# Minibinder variants against a polyketide cyclase / dehydrase and lipid transport protein

The target is a polyketide cyclase / dehydrase and lipid transport protein from Actinomycetes.

Target sequence: MPDIDVVDSTWICARPAVVAAMVADPVNWRRWWPELDLLPDEWRGDRGMRWTVRADSSGNSGSMEVWLEPALDGVVLHYFLRLDAAGGRPMTRRRRVRLSDVHRRRAKRSFWALADQLDPGRWTRVGAPRG

Starting binder sequence: MEEKEKRRWEIIDEVEKIFEEVMKEKGLTKVFKGEAYYRFIIFQLELFVEAGIPLSSEEINFNLDAKTLEELRKRFDELAEKLIEEAKKQ

The predicted pose of the binder on its target:
Amino acid sequence: MPDIDVVDSTWICARPAVVAAMVADPVNWRRWWPELDLLPDEWRGDRGMRWTVRADSSGNSGSMEVWLEPALDGVVLHYFLRLDAAGGRPMTRRRRVRLSDVHRRRAKRSFWALADQLDPGRWTRVGAPRG
Amino acid sequence: MEEKEKRRWEIIDEVEKIFEEVMKEKGLTKVFKGEAYYRFIIFQLELFVEAGIPLSSEEINFNLDAKTLEELRKRFDELAEKLIEEAKKQ
Repeated sequence: MPDIDVVDSTWICARPAVVAAMVADPVNWRRWWPELDLLPDEWRGDRGMRWTVRADSSGNSGSMEVWLEPALDGVVLHYFLRLDAAGGRPMTRRRRVRLSDVHRRRAKRSFWALADQLDPGRWTRVGAPRG
Repeated sequence: MEEKEKRRWEIIDEVEKIFEEVMKEKGLTKVFKGEAYYRFIIFQLELFVEAGIPLSSEEINFNLDAKTLEELRKRFDELAEKLIEEAKKQ
């Protein structure tokens, strides 16, 4: 099991090609993941993209993926981040949980912002104001 | 914008709480099969609550009996109604 293991999904009401173009734009990677040193590894068209993570802010390294699954009138953006500490030294449980949560929340915030940008009227059957 | 994000996180936390309570009440240990499976389930419930996208057994991807799925729908319909009413009062 990787030290950092993030899985997250966000529904975005937009065409797969539109979401894929946003995911493939390096300007967005720097906005969404400013603390990750990313090397694009594979672009899979409308299905998503994979990166090597050379380092996060703590020197952890590994891989990141976005997979786009068409659903209803949009896509589900699935996000995966798997990092290990340098030098083979295991992280403590507390550090694993904290760092995974930090990465997950940053990514989710960015994907919510993307969803709001691409469909500002969609989000609000419940509790959340429309943007 | 920080308030919108805070509320979204509060809703996800409540979805997780309700789901775990129902699963424990029903004695269903298979929902704890690992992080990816758990996150997929929580995401399907988030979609139901936040966007009104219908739940189905296929989307939830459980060997849940019909009564357990009905209980989840009931609890999450109630959560959705509560959150809508709270938003109107704020």

All structures and outcomes here come from computation, not from laboratory measurement.

## R8Q, A36F and I53V

With binder mutations R8Q, A36F and I53V, the variant ranks lower than the starting design. Originally, R8 in the binder's first helix lies against target W112 and W123 and forms a salt bridge with target D116. Binder A36 grazes target V7, and binder I53 rests on target L72. Glutamine cannot keep the charge pairing, a plausible cost, but the variant has no reliable pose to inspect. The starting design is kept.

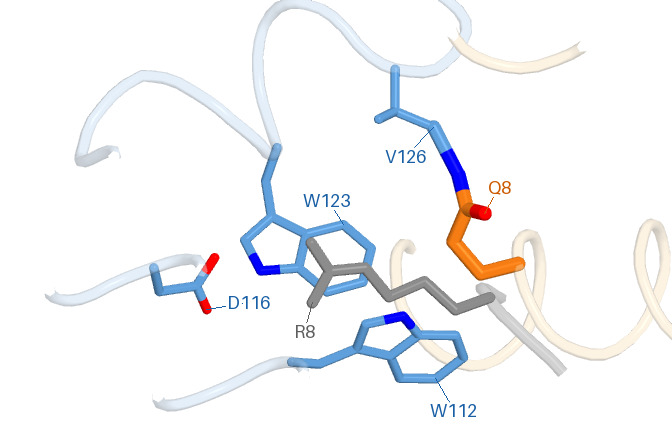
Binder R8Q near target W112, D116 and W123, with the old side chain gray, the new one orange and target residues blue. Each close-up shows one of several predicted models, with close polar atoms joined by dashes; only those that persist from model to model count as bonds in the text.

## A36Q, E50D and A51S

Combining A36Q, E50D and A51S also lowers computed binding. In the starting design, binder E50 touches target W123 and makes a backbone-to-backbone hydrogen bond with target R125. The shorter aspartate may reach the tryptophan less well, while the other mutations put polar groups at lightly contacting alanines. The binder's placement becomes uncertain, and the mutations are dropped.

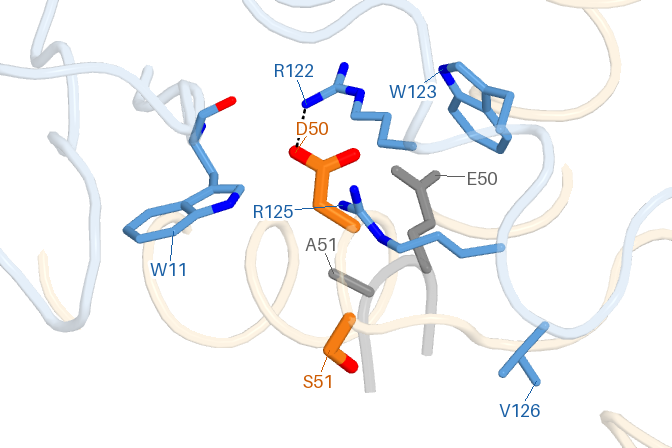
Binder E50D and A51S near target W11, W123 and R125.

## R8K and W9K

The R8K and W9K pair ranks far worse than the starting design, with no dependable pose. Binder W9 normally lies against target R105, K108 and W112, a surface suited to a broad aromatic ring. Lysine removes the ring and brings positive charge toward basic residues, which probably hurts. R8K keeps its charge but loses arginine's flat guanidinium group, so it may contribute too.

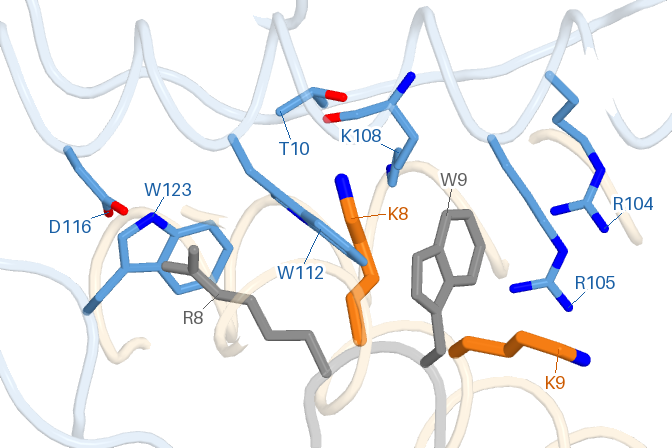
Binder R8K and W9K, overlaid on the earlier pose, with target R105, K108, W112 and D116.

## V31K and P54F

Computed binding goes up with V31K and P54F, and this variant becomes the best design so far. Neither loop position touches the target consistently, before or after. The pose shifts, however, bringing binder A36 against target V7, binder F40 against target H78 and binder L55 against target W11. The benefit appears indirect and cannot be assigned to either mutation alone.

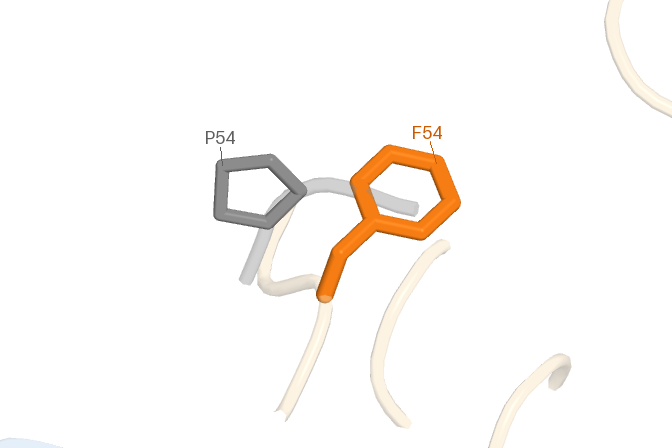
Binder P54F, with no target residue near enough to be drawn.

## W9K and F43M

W9K with F43M makes the modelled interaction much weaker than in the best design so far. Binder F43, in the second helix, covers target strand residues S9, T10, W11 and V76, and methionine replaces its rigid ring with a flexible chain. No reliable pose emerges. The recurrence of W9K casts suspicion on losing the tryptophan, without clearing F43M.

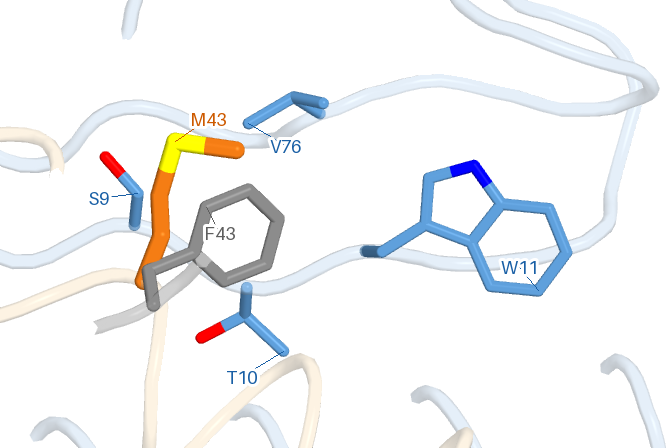
Binder F43M beside target S9, T10, W11 and V76.

## K4A, R8Q and R39L

The variant carrying K4A, R8Q and R39L ranks far lower and cannot be placed with confidence. Binder K4 and R8 both form salt bridges with target D116, and both charges are removed. R39L should relieve the like-charge contact between binder R39 and target R104, but any such benefit seems outweighed.

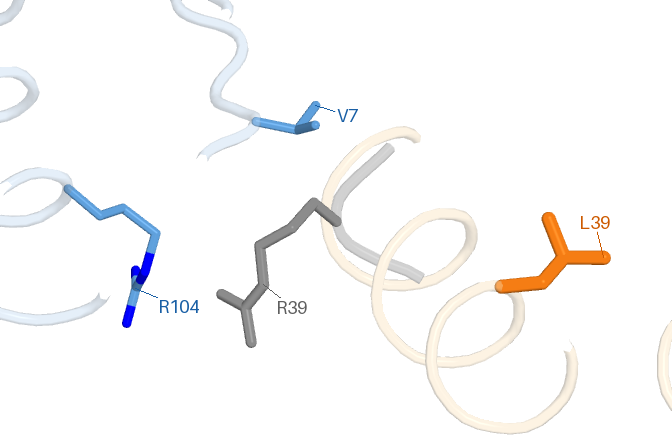
Binder R39L, overlaid on the earlier pose, with target V7 and R104.

## R7Y and L47F

R7Y and L47F together bring a large fall in computed binding. Binder R7 only brushes target V126, whereas the tyrosine meets target W123 and P129. At binder position 47, phenylalanine keeps the contact with target W11 and adds target L72. The pose shifts, and binder L55 moves from target W11 to V126. The added aromatic contacts do not explain the drop, though the larger rings may disturb the overall fit.

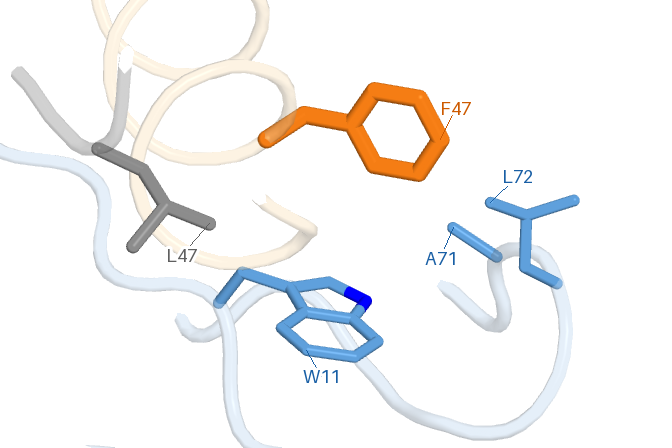
Binder L47F with target W11, A71 and L72, the earlier binder overlaid on the new pose.

## R39T, A51I and I84E

A variant with R39T, A51I and I84E ranks much worse. The binder adopts a different pose, in which its residue 39 leaves target R104 for target D8 and S9. Binder position 51 loses its light contact with target R125, and position 84 no longer brushes the target's C-terminal tail. Removing a like-charge pair again fails to help in combination, and no single cause can be identified.

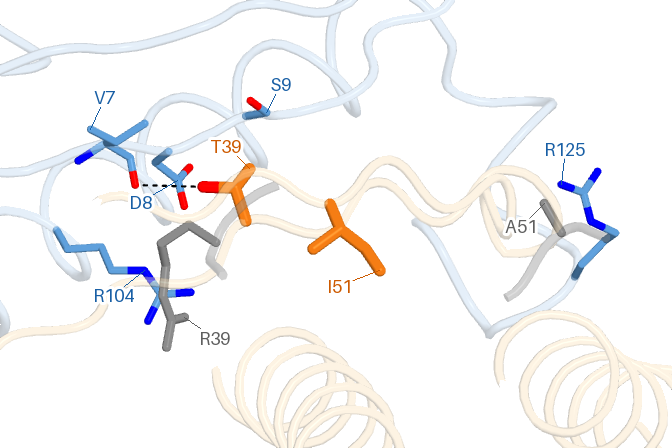
Binder R39T and A51I with target D8, S9, R104 and R125.

## E5Q and R39Y

E5Q and R39Y leave computed binding about level, so the best design so far stands. Binder E5 forms a salt bridge with target R109. Glutamine instead hydrogen-bonds to that residue's backbone and still lies against target R109 and W112. Binder Y39 keeps the contact with target R104 without the repulsion. The pose shifts, trading several other contacts, and gains and losses may cancel.

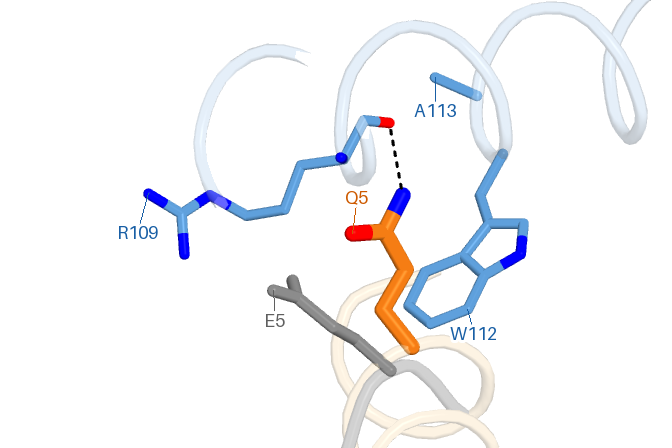
Binder E5Q near target R109, W112 and A113.

## K4F, E46D and L47A

The modelled interaction gets far weaker with K4F, E46D and L47A, and the pose becomes uncertain. K4F removes a salt bridge to target D116, L47A trims a side chain resting on target W11, and binder E46 has no consistent contact to lose. The first two are the likelier causes, but their effects are not separated.

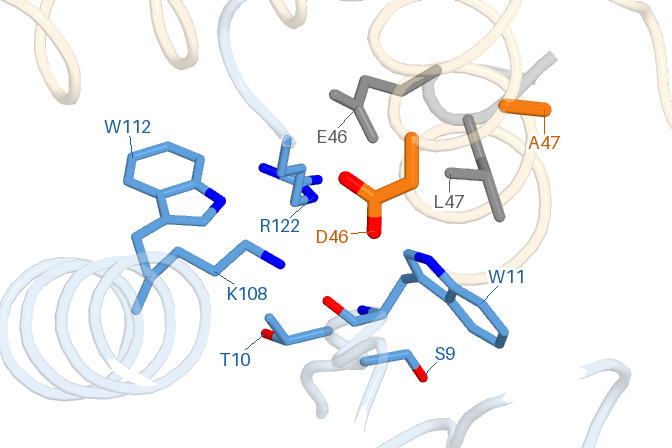
Binder E46D and L47A, overlaid on the earlier pose, with target S9, W11 and K108.

## R8Y, F43M and I84K

R8Y, F43M and I84K yield a far lower rank and no trustworthy pose. Tyrosine at binder position 8 could in principle lie against target W112, but it cannot form a salt bridge with target D116. F43M also alters the contact with the target's strands, and I84K adds positive charge near target R130. Any of these could contribute.

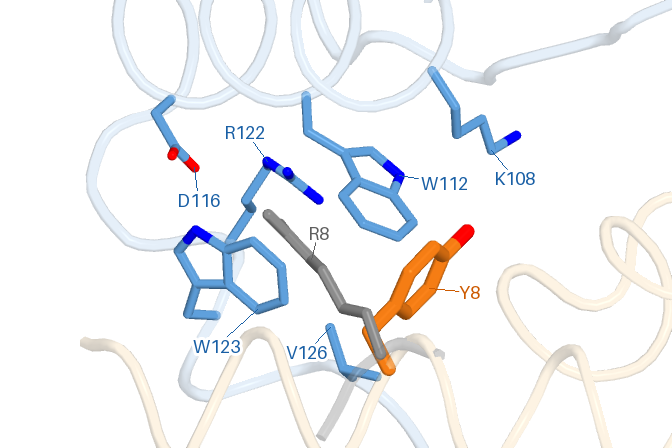
Binder R8Y near target W112, D116 and W123.

## F43A and E58Y

With F43A and E58Y the design ranks higher, and both mutations are carried forward. Alanine gives up the phenylalanine's broad contact and only grazes target D8 and S9, while binder Y58 newly brushes target E69 and H78.

The pose shifts. Binder Q44 now hydrogen-bonds to target S9, binder E46 forms a salt bridge with target K108, and binder F40 moves from target H78 to V7. Binder R8 leaves target W123, and binder L55 leaves target W11. A small residue at position 43 may let the helix settle better against the strand, although E58Y could share the credit.

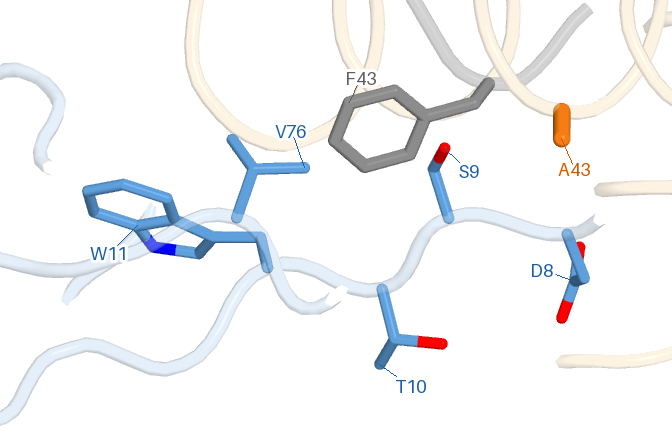
Binder F43A with target D8, S9, T10, W11 and V76.

## R8M, I53M and L83Y

Computed binding falls sharply with R8M, I53M and L83Y, leaving no reliable pose. In the best design so far, binder I53 sits on target W11 and L72, and binder L83 on target V126. Both replacements remain largely hydrophobic but change shape. Methionine at position 8 is long like arginine but uncharged, again suggesting that the pairing with target D116 matters.

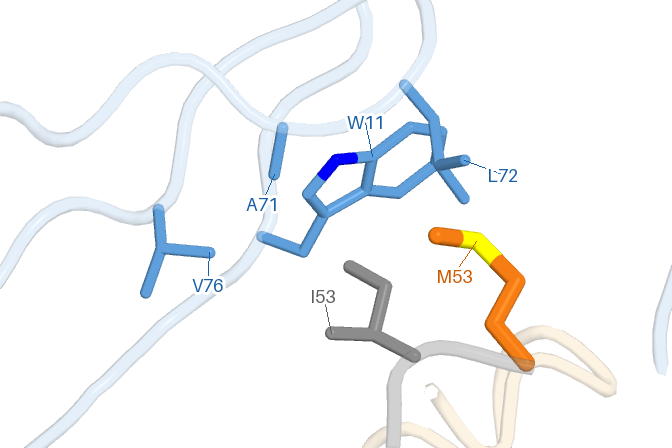
Binder I53M near target W11, A71, L72 and V76.

## R8L, W9E and L47A

This combination of R8L, W9E and L47A ranks far worse, and its placement is unresolved. Binder L47 now covers target S9, T10, W11 and V76, as binder F43 once did, and alanine shortens that reach. Glutamate at position 9 would complement target R105 and K108 in charge, but it lacks a ring to lay against target W112. With the salt bridge from binder R8 also removed, the loss has several possible sources.

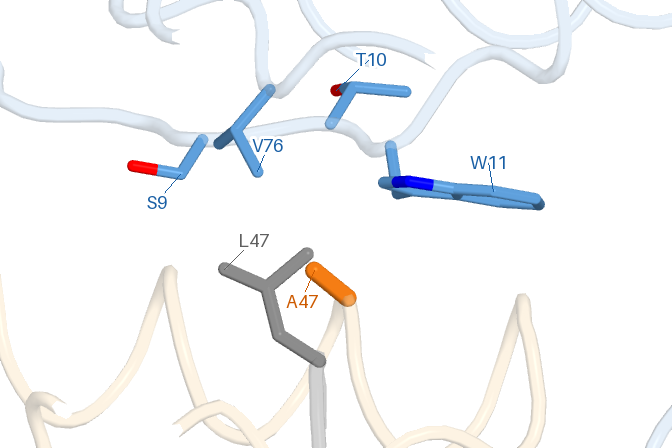
Binder L47A beside target S9, T10, W11 and V76.

## E2D, A36L and F76L

E2D, A36L and F76L strengthen the modelled interaction, giving a new best design so far. Binder A36 touches only target D5, whereas leucine extends along target D5, V6 and V7, its nonpolar side chain suiting the valines. Binder position 2 makes no consistent contact either way, and position 76 loses a faint one with target R125. A36L is the likeliest contributor, though it is not tested alone. The gain comes despite a new like-charge approach between binder E46 and target D8.

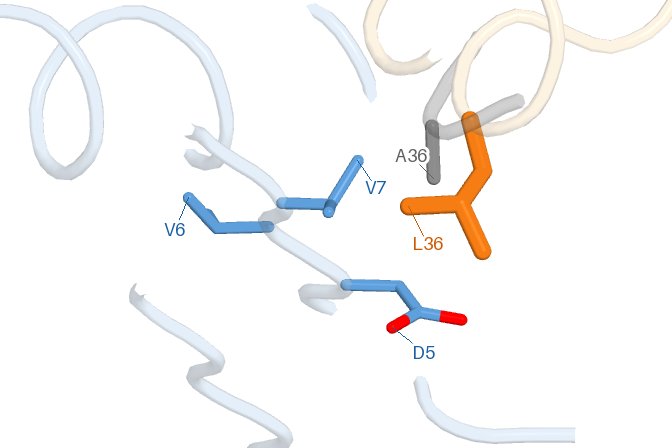
Binder A36L alongside target D5, V6 and V7.

## Q44K, L47A and F48L

The rank is essentially unchanged by Q44K, L47A and F48L, which are not adopted. Binder residue 44 trades its hydrogen bond to target S9 for a salt bridge with target E69 and contact with target H78. Binder A47 touches target S9 and T10 but loses W11 and V76. Binder residue 48 gives up its hydrogen bond to target R125 and only skims target W11 and V76. In the shifted pose, binder L36 also leaves target D5 and V6. The new salt bridge may offset these losses.

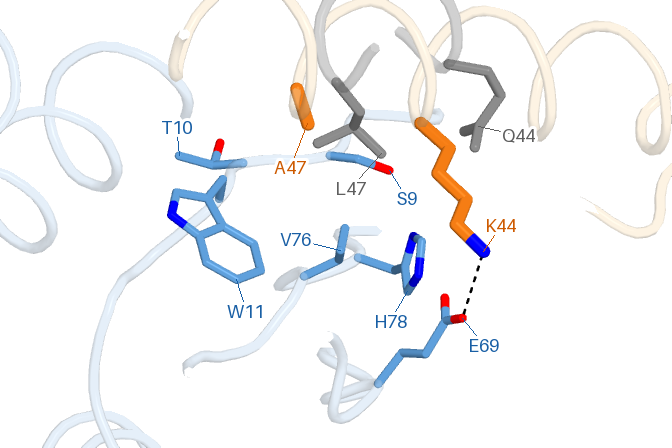
Binder L47A and Q44K with target S9, T10, W11, E69 and H78.

## W9K and A51G

Pairing W9K with A51G sends computed binding far down, with no credible pose. The binder again loses its aromatic contact with target R105, K108 and W112. Binder A51 now rests on target W11, and glycine both removes that methyl group and tends to destabilize helices, so either mutation could be costly.

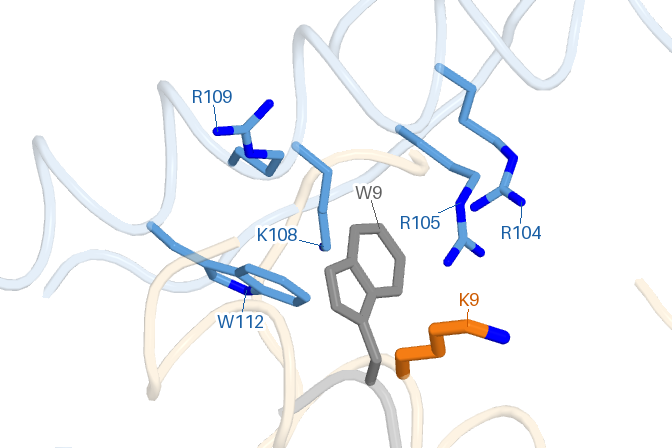
Binder W9K, overlaid on the earlier pose, with target R105, K108 and W112.

## L76Y and D77E

L76Y with D77E ranks much lower than the best design so far. Binder D77, in the fourth helix, forms a salt bridge with target R125 that the longer glutamate does not keep. Neither leucine nor tyrosine at position 76 touches the target consistently. The pose shifts: binder E50 gains a salt bridge with target R122, but binder R8 approaches the same positive charge, and binder Q44 loses its bond to target S9. Preserving charge apparently does not guarantee the same geometry, though the tyrosine may also drive the shift.

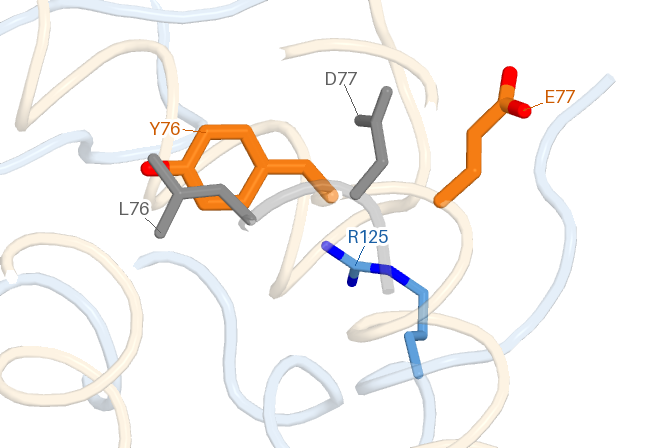
Binder D77E and L76Y with target R125.

## Q44K and L47A

Q44K and L47A, this time without F48L, make no clear difference to computed binding and are not kept. Binder K44 again pairs with target E69, binder A47 touches target S9 and T10, and the shift pulls binder L36 off target D5 and V6. The matching outcome suggests that F48L matters little in this setting. It also shows that L47A can be tolerated alongside Q44K.

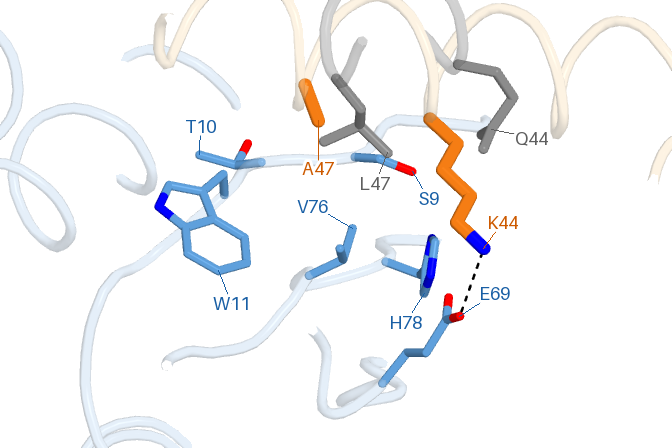
Binder L47A and Q44K near target S9, T10, W11, E69 and H78.

## Final design and target preferences

The best design overall carries E2D, V31K, A36L, F43A, P54F, E58Y and F76L. It ranks far higher than the starting design, and its interface is predicted with confidence.

Final binder sequence: MDEKEKRRWEIIDEVEKIFEEVMKEKGLTKKFKGELYYRFIIAQLELFVEAGIFLSSYEINFNLDAKTLEELRKRLDELAEKLIEEAKKQ

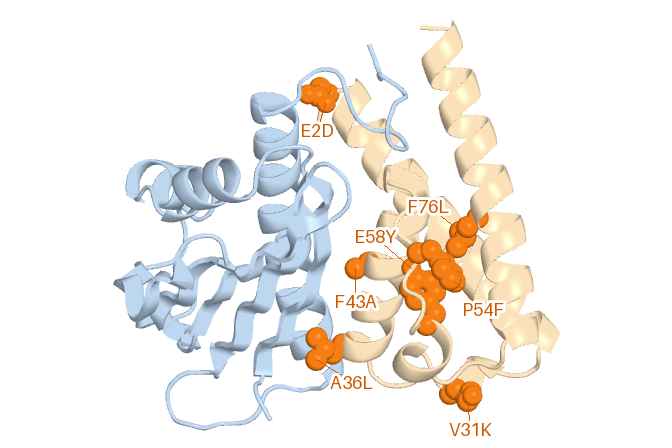
The final complex, with the target pale blue, the binder pale orange and side chains that differ from the start as orange spheres.

Against the target's helix, the predictions favor arginine at binder position 8 and tryptophan at position 9. Both lie on target W112, and the arginine joins binder K4 in pairing with target D116. Every variant replacing either residue loses a reliable pose, although each carries other mutations too. Binder position 5 accepts glutamate or, alongside R39Y, glutamine.

Along the target's strands, the predictions favor leucine at binder position 36, a small residue at 43 and a polar partner at 44, either glutamine for target S9 or, with L47A, lysine for target E69. Modest nonpolar side chains at binder positions 47, 51 and 53 cover target W11. Target R125 is held by backbone hydrogen bonds involving binder residues 48 to 50 and a salt bridge from binder D77.

The predictions argue against removing the positive charges facing target D116, replacing binder W9 with a charged residue, or assuming that extra aromatic contacts will help. Because the mutations come in groups and the pose often moves, these preferences remain inferences about combinations.